The target was a bacterial methylated-DNA--protein-cysteine methyltransferase.

Target sequence: MATPLFHTEFDSPVGPITLQGDGTHLTGLHFPSHRHWRGVPEGSQRSDDLFHEARRQLSEYFQGTRQSFDLPLRPTGTPFQQRVWDELLRIPFGETQSYAELARRVGNPAATRAVGAANGRNPISIIIPCHRVIATSGVLTGYGGGLERKRQLLALEERLPPSRSSSQRVLFEVNAGSSVPVTGG

Starting minibinder sequence: QRDRKDYKIFNFGHPEFRREGKDRYRARKIYWVRDPDGNLTLYVIDAIYNRKTGKLRLELFERPLR

Co-folded model of the target and the binder:
């Protein structure tokens, strides 16, 4: 089991994020006072450059232009935890699943409690989307980074209004001519 | 410069216009704004450009989280 060797910090709208990795794979993403996380391990080296791609993709996620991550991950855990986290990765942006549905997907429909525990021990929050699992009632439970952060992440992922809807306010309209840069066609 | 009223705005770059129709382009950007009490608000700004008419329109949607 590899000990994380490198880390960086990313300032996010939902609070500061610590990213951890082994030089090749991302192994951790944690918030301050993250449940079950004991902080940056002794001997870990700060390196912003090693996390350049992860930081770029997180920026795009919070900006609303990225809905899925393409990053090498190596979360440490038991085989059962790994199965749960693999199924979490299949939950699309903007969708949620119940704990019971997740238990069924990992092949053990009776293991709802154990699945919830594994979900809460996800070491790579956001990128492995444990925030997308909620109770059947819709009540938010069990998030290592705190329920307020879970709510905020789900709010980002909620369907946004169509461009022309009564919920959008026109700020202004001007004649910009050909001065507006556009990409591809 | 720091937010003088302890507001914090998260802006991770700017979007590029993408084609949405024959002559219409859209750029959508989401901002997170934290007020001094810690409340977050999402702002969605759509810029809609029609290259046939030359008109640029900005639209705003806001979603308070607290």
């Amino acid at each position: 089991m590899a000990t994380p060797l490198f880390h960086t910090e990313f300032d996010s709208p939902v609070g500061p994020i610590t990213l951890q990795g082994d030089g090749t794979h991302l192994t951790g993403l944690h918030f301050p006072s993250h449940r079950h996380w004991r902080g940056v391990p002794e001997g870990s080296q700060r390196s912003d450059d090693l996390f350049h791609e992860a930081r770029r993709q997180l920026s795009e996620y919070f900006q609303g232009t990225r809905q899925s991550f393409d990053l090498p991950l190596r979360p440490t855990g038991t085989p059962f935890q790994q199965r749960v986290w693999d199924e979490l990765l299949r939950i699309p942006f903007g969708e949620t699943q119940s704990y019971a549905e997740l238990a069924r997907r990992v092949g053990n429909p009776a293991a709802t409690r154990a699945v919830g525990a594994a979900n809460g021990r996800n070491p790579i929050s956001i990128i492995i989307p444990c925030h997308r699992v909620i109770a059947t009632s819709g009540v938010l439970t069990g998030y290592g980074g705190g329920l307020e952060r879970k709510r905020q992440l789900l709010a980002l992922e909620e369907r946004l209004p169509p461009s022309r809807s009564s919920s959008q306010r026109v700020l202004f309209e001007v004649n910009a001519g050909s001065s507006v840069p556009v990409t591809g066609g | 410069q720091r937010d003088r009223k302890d507001y914090k705005i998260f802006n991770f770059g700017h979007p590029e216009f993408r084609r949405e129709g024959k002559d219409r382009y859209r750029a959508r950007k989401i901002y997170w704004v934290r007020d001094p009490d810690g409340n977050l608000t999402l702002y969605v700004i759509d810029a809609i450009y029609n290259r046939k008419t030359g008109k640029l329109r900005l639209e705003l949607f806001e979603r308070p989280l607290r």

All structures and effects on binding were computed rather than measured.

In the first trial, the binder substitution W32K was predicted to impair binding. It replaced a large aromatic side chain on the third strand with a flexible, positively charged one. Neither design could be placed on the target with confidence, so no contacts explained the difference. The starting design remained the current lead.

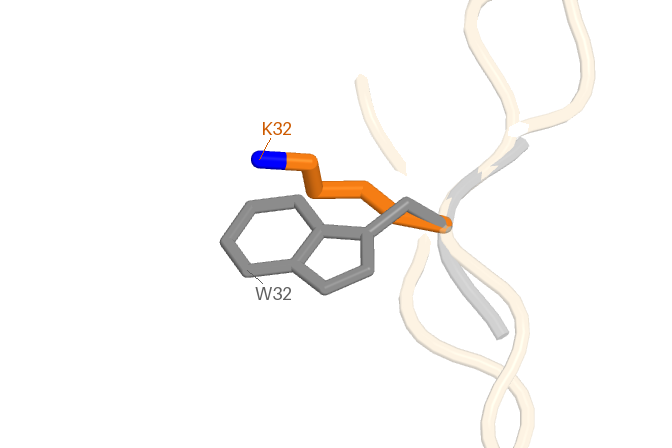
W32K, with the old binder laid onto the new pose, the old side chain in gray and the new one in orange; target residues, blue in close-ups, were too distant to be drawn here. Throughout, dashed lines are the polar contacts of just the one model drawn; the description keeps to bonds found in a majority of the models.

The second trial tested W32Y, and predicted affinity rose. The binder now had a defined pose, in which the tyrosine lay against target residues P13, F62 and L156 and formed a hydrogen bond to the backbone of F62. Tyrosine probably suited this site by offering both a ring for the nonpolar patch and a hydroxyl for the adjoining backbone. W32Y was carried forward.

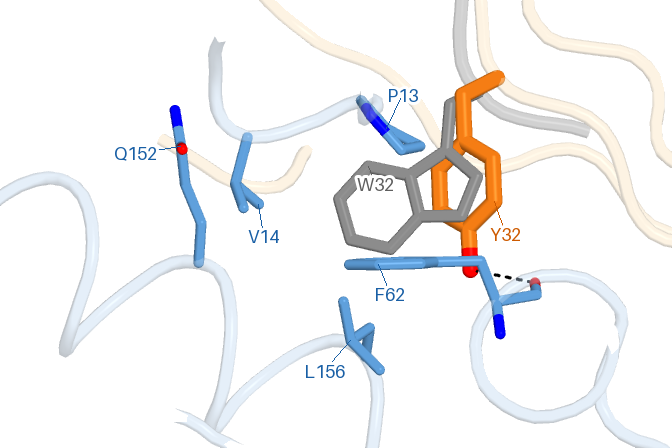
W32Y among target residues P13, V14, F62, Q152 and L156.

The pair G13P and R63Q came out behind in the prediction. On the binder's fifth strand, R63 had formed a salt bridge with target E158 and hydrogen bonds to the backbone of A155, E158 and R159, around the end of a helix. Glutamine kept none of these and rested against target R159. Binder position 13, in a loop, only grazed target Q63 as either glycine or proline. The cost could have come from the lost polar contacts or from a stiffened loop, and both substitutions were dropped.

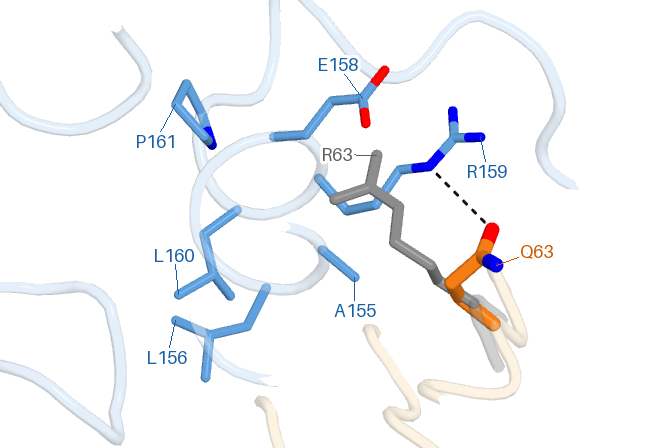
R63Q beside target residues A155, L156 and E158 to P161.

R63Y, tried alone, left predicted binding about the same and was not adopted. Like glutamine, tyrosine gave up the salt bridge and backbone hydrogen bonds and leaned on target R159. The arginine's polar network was therefore replaceable. The aromatic ring may have compensated for it, or G13P may have caused the preceding setback; the two trials could not distinguish these readings.

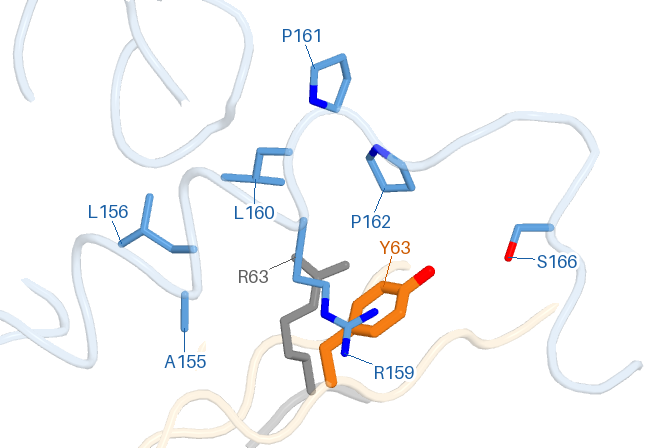
R63Y with target residues A155, L156, R159 to P162 and S166.

With L65S, predicted affinity fell sharply. The leucine, in the binder's C-terminal tail, had covered Q152, A155 and L156 on one face of a target helix. With serine there, the binder no longer had a reliable pose. A small polar side chain presumably could not shield this largely nonpolar surface, and L65 was retained.

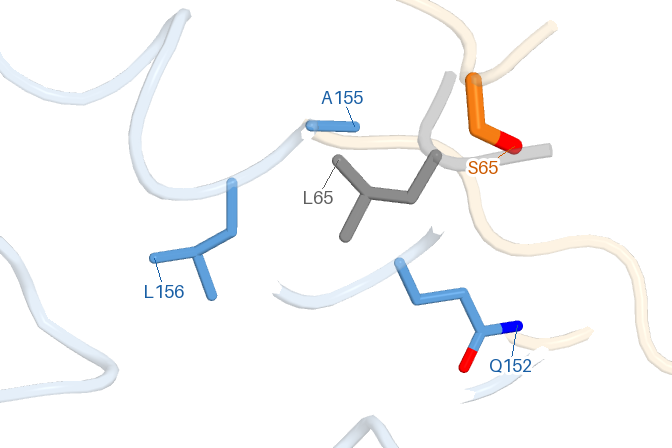
L65S facing target residues Q152, A155 and L156.

Y32L also came out far behind the current lead in the prediction. The tyrosine had engaged target P13, F62 and L156, whereas the leucine variant could not be positioned with any certainty. Leucine is hydrophobic but has neither a flat ring nor a side-chain hydrogen-bond donor, which suggested that nonpolar character alone was insufficient here.

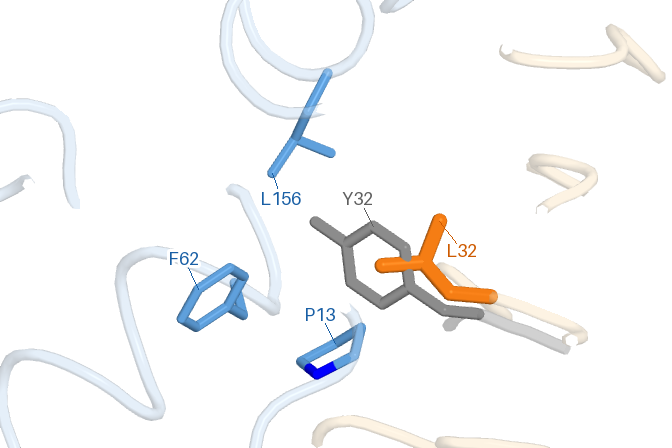
Y32L alongside target residues P13, F62 and L156.

The next substitution, L58K, was predicted to impair binding severely. On the binder's fifth strand, L58 had paired with target L171 and F172 through backbone hydrogen bonds while also nestling against both residues. The lysine variant had no dependable pose. Lysine can make the same backbone bonds, so the likelier difficulty was placing a charge beside two hydrophobic side chains. The leucine stayed.

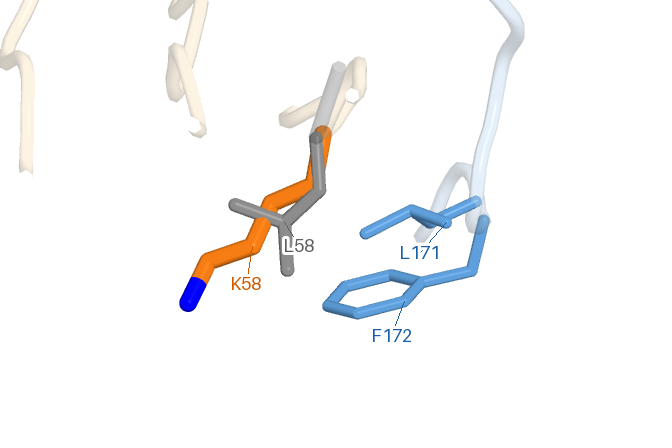
L58K next to target residues L171 and F172.

Predicted affinity fell with L42V, a substitution on the fourth strand. The leucine had reached target L156, a residue also contacted by binder Y32 and L65, and with valine the pose became uncertain. Valine is shorter and branches closer to the backbone, so it may have failed to fill its share of this nonpolar cluster. The current lead was unchanged.

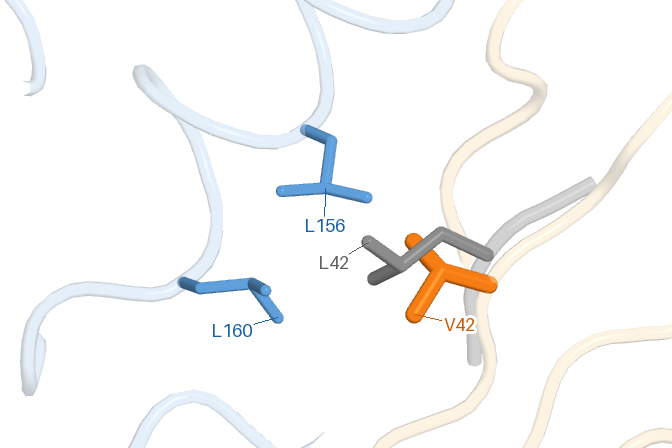
L42V near target residues L156 and L160.

Together, Q1M and F10W were predicted to improve binding. Binder position 1 made no persistent contact with the target before or after. On the first strand, tryptophan preserved the phenylalanine's contacts with target D11, S12 and P13 and added a hydrogen bond to D11, as its indole NH allows. Binder L40 also gained a contact with target Q152. F10W was thus the more plausible contributor, although it was not tested alone. Both substitutions entered the current lead.

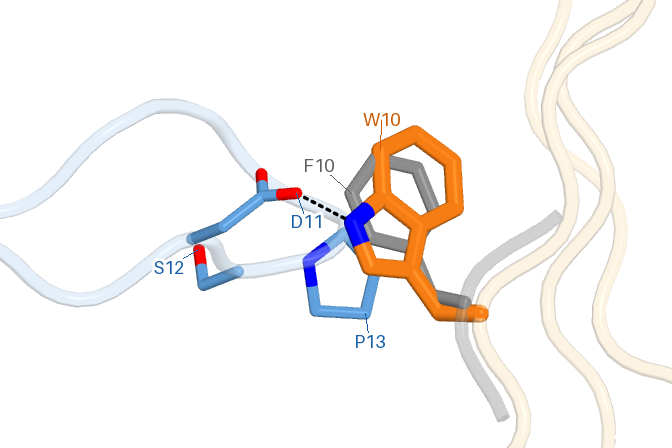
Binder substitution F10W with target residues D11, S12 and P13.

Against this new lead, L65N came out behind in the prediction. Asparagine still touched target Q152, A155 and L156, and it added hydrogen bonds to the backbone of Q152 and L156. Elsewhere, binder L40 lost its contact with target Q152, and binder R63 its close fit against E158. An amide must shed water to form such bonds, and they apparently did not repay the loss of leucine's nonpolar surface.

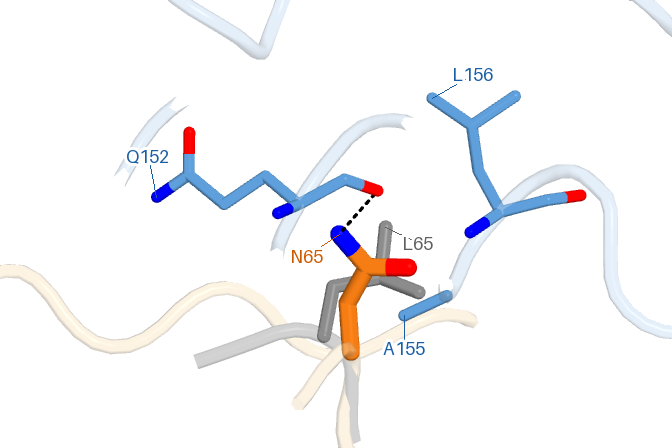
L65N beside target residues Q152, A155 and L156.

When Y32W was combined with I45L, predicted affinity fell. Tryptophan kept the contacts with target P13 and F62, including the backbone hydrogen bond, and also touched V14 and L156. Binder position 45, on the fourth strand, went from no lasting contact to brushing target L171. Other contacts shifted: binder F12 gained a hydrogen bond to target Q63 but left target F10, and binder R28 and R63 lost bonds to the backbone of target P161 and E158, respectively. The larger ring may have displaced its neighbours, consistent with the earlier advantage of tyrosine over tryptophan, but I45L could have contributed. Neither was kept.

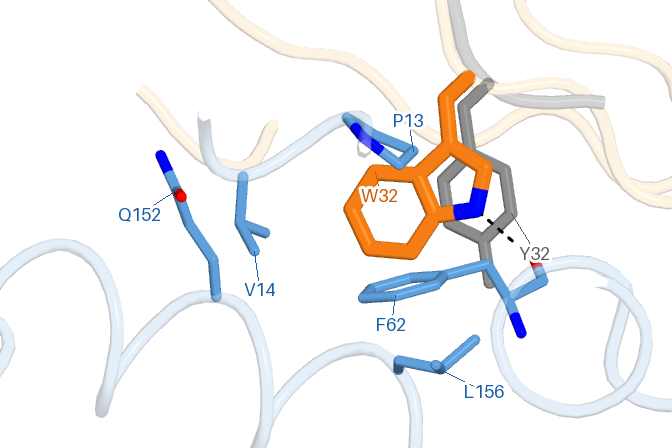
Y32W among target residues P13, V14, F62, Q152 and L156.

A trial of R26K with R57Y was predicted to impair binding. On the fifth strand, R57 had lain across target V170 and E173 and formed a salt bridge with the latter; tyrosine kept only an uncharged contact with E173. On the third strand, lysine lost the contact of R26 with target S163. Binder K55 picked up a salt bridge to E173, but hydrogen bonds to target Q168 and G177 disappeared elsewhere. The reach of either arginine may have mattered, and both were retained.

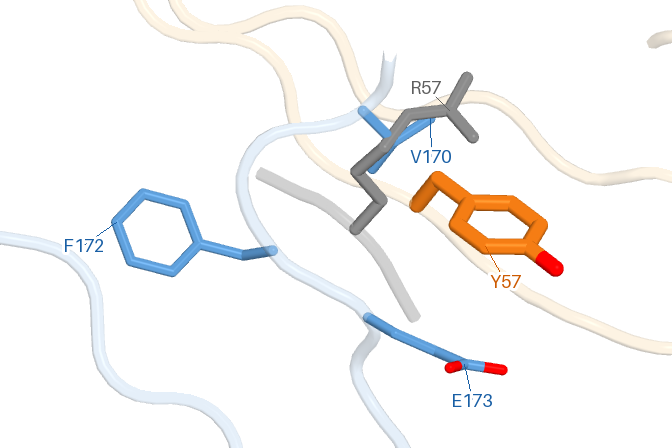
R57Y with target residues V170, F172 and E173.

H14P came out ahead in the prediction and was carried forward. The histidine, in a binder loop, had only skimmed target Q63, whereas the backbone at P14 formed a hydrogen bond with it. Proline restricts the backbone and may have held the loop in a shape suited to that bond. Farther away, binder E20 and D46 gained contacts with target S163, and binder R24 with R164, while contacts with target V180 and V182 were lost. The benefit was therefore not necessarily all local.

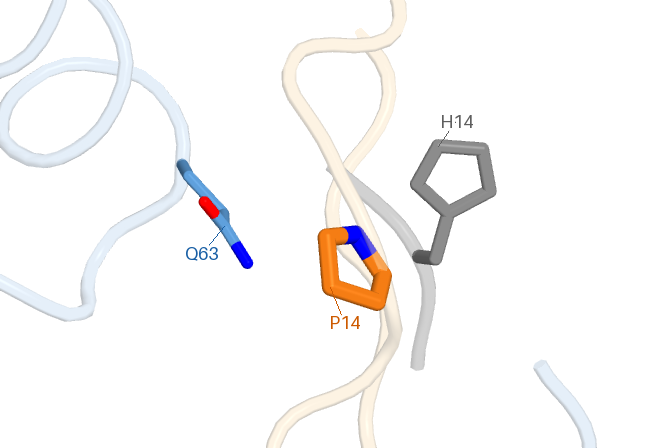
H14P next to target residue Q63.

The combination of F12L and R28A made predicted affinity fall steeply. From its loop, binder F12 had spanned target F10, P13, S59, F62 and Q63, while R28 on the third strand had hydrogen-bonded to the backbone of target P161. The double variant yielded no trustworthy pose. Leucine offers less surface than phenylalanine, and alanine has no side-chain donor, so either loss or both could have been responsible.

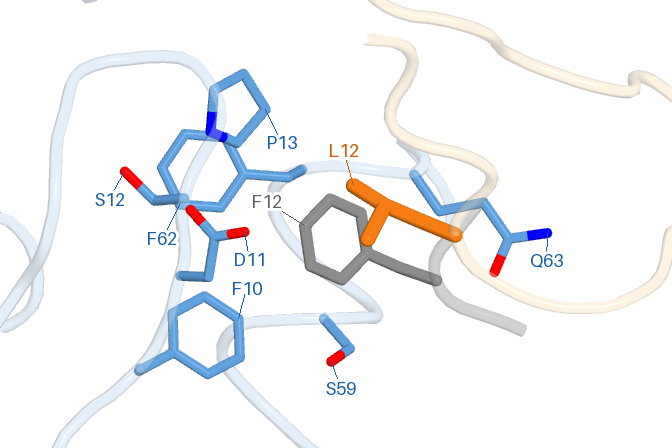
F12L with target residues F10 to P13, S59, F62 and Q63.

R34L with L42K likewise came out far behind in the prediction. On the third strand, leucine could not replace the hydrogen bond from R34 to the backbone of target P13. At binder position 42, lysine traded nonpolar contact with target L156 for a hydrogen bond to its backbone. Taken with L42V, this suggested a preference for leucine's length and hydrophobicity, although the share owed to R34L remained unknown. The pair was discarded.

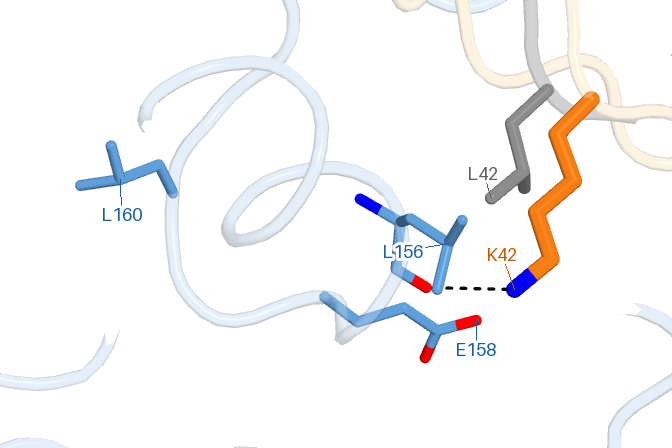
L42K near target residues L156, E158 and L160.

E16T made no appreciable difference to predicted affinity and was not adopted. The glutamate, on the second strand, had rested against target T65, and the shorter threonine made only glancing contact with Q63 and T65. Binder E20 and R24 lost their contacts with target S163 and R164, which also separated two positive charges. Position 16 appeared to be peripheral.

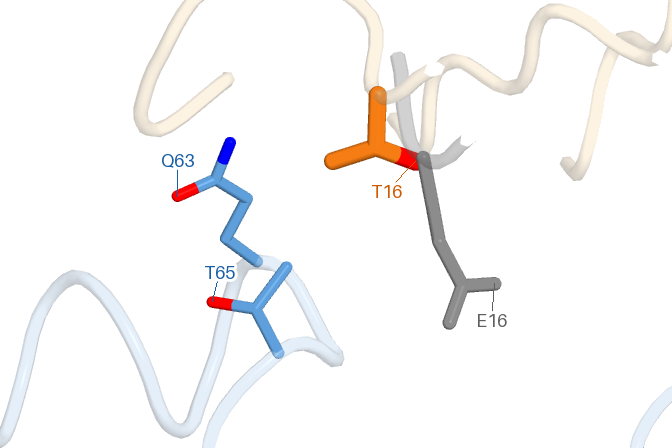
E16T beside target residues Q63 and T65.

The best design overall carried Q1M, F10W, H14P and W32Y. It came out far ahead of the starting design in the prediction and had a confidently modelled interface.

Final sequence: MRDRKDYKIWNFGPPEFRREGKDRYRARKIYYVRDPDGNLTLYVIDAIYNRKTGKLRLELFERPLR

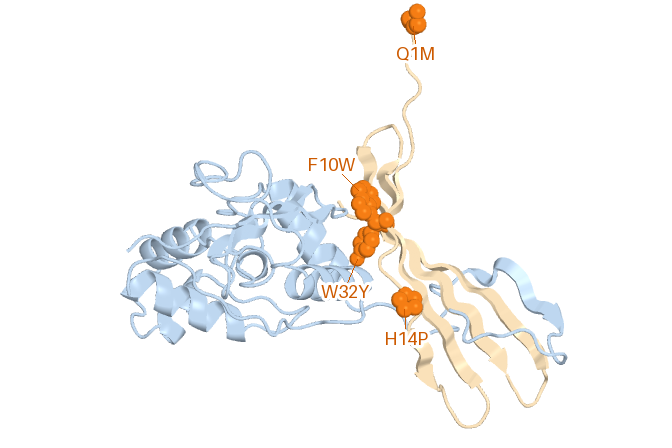
The final complex, with the target in pale blue, the binder in pale orange and the side chains changed by Q1M, F10W, H14P and W32Y as orange spheres.

The predictions favored a binder that covered the nonpolar patch around target P13, F62 and L156 and placed hydrogen bonds at its rim. Tyrosine was the best residue tried at binder position 32, supported by leucines at 42 and 65 against the helix bearing target L156. Proline was preferred to histidine at binder position 14, beside target Q63. Aromatic side chains at binder positions 10 and 12, and arginines at 28 and 34 reaching the target backbone, also belonged to the favored arrangement, though their evidence came only from paired substitutions.

The other main element was the binder's fifth strand, which paired backbone to backbone with the target between R169 and G177. There the predictions favored a hydrophobic leucine at 58 against target L171 and F172 and, less certainly, arginine at 57 near target E173. Binder positions 16 and 63 tolerated threonine and tyrosine, respectively. The changes to avoid were removing the ring at 32, shortening the leucine at 42, and putting polar or charged side chains in place of the interface leucines at 42, 58 and 65, even where the model offered new hydrogen bonds in exchange.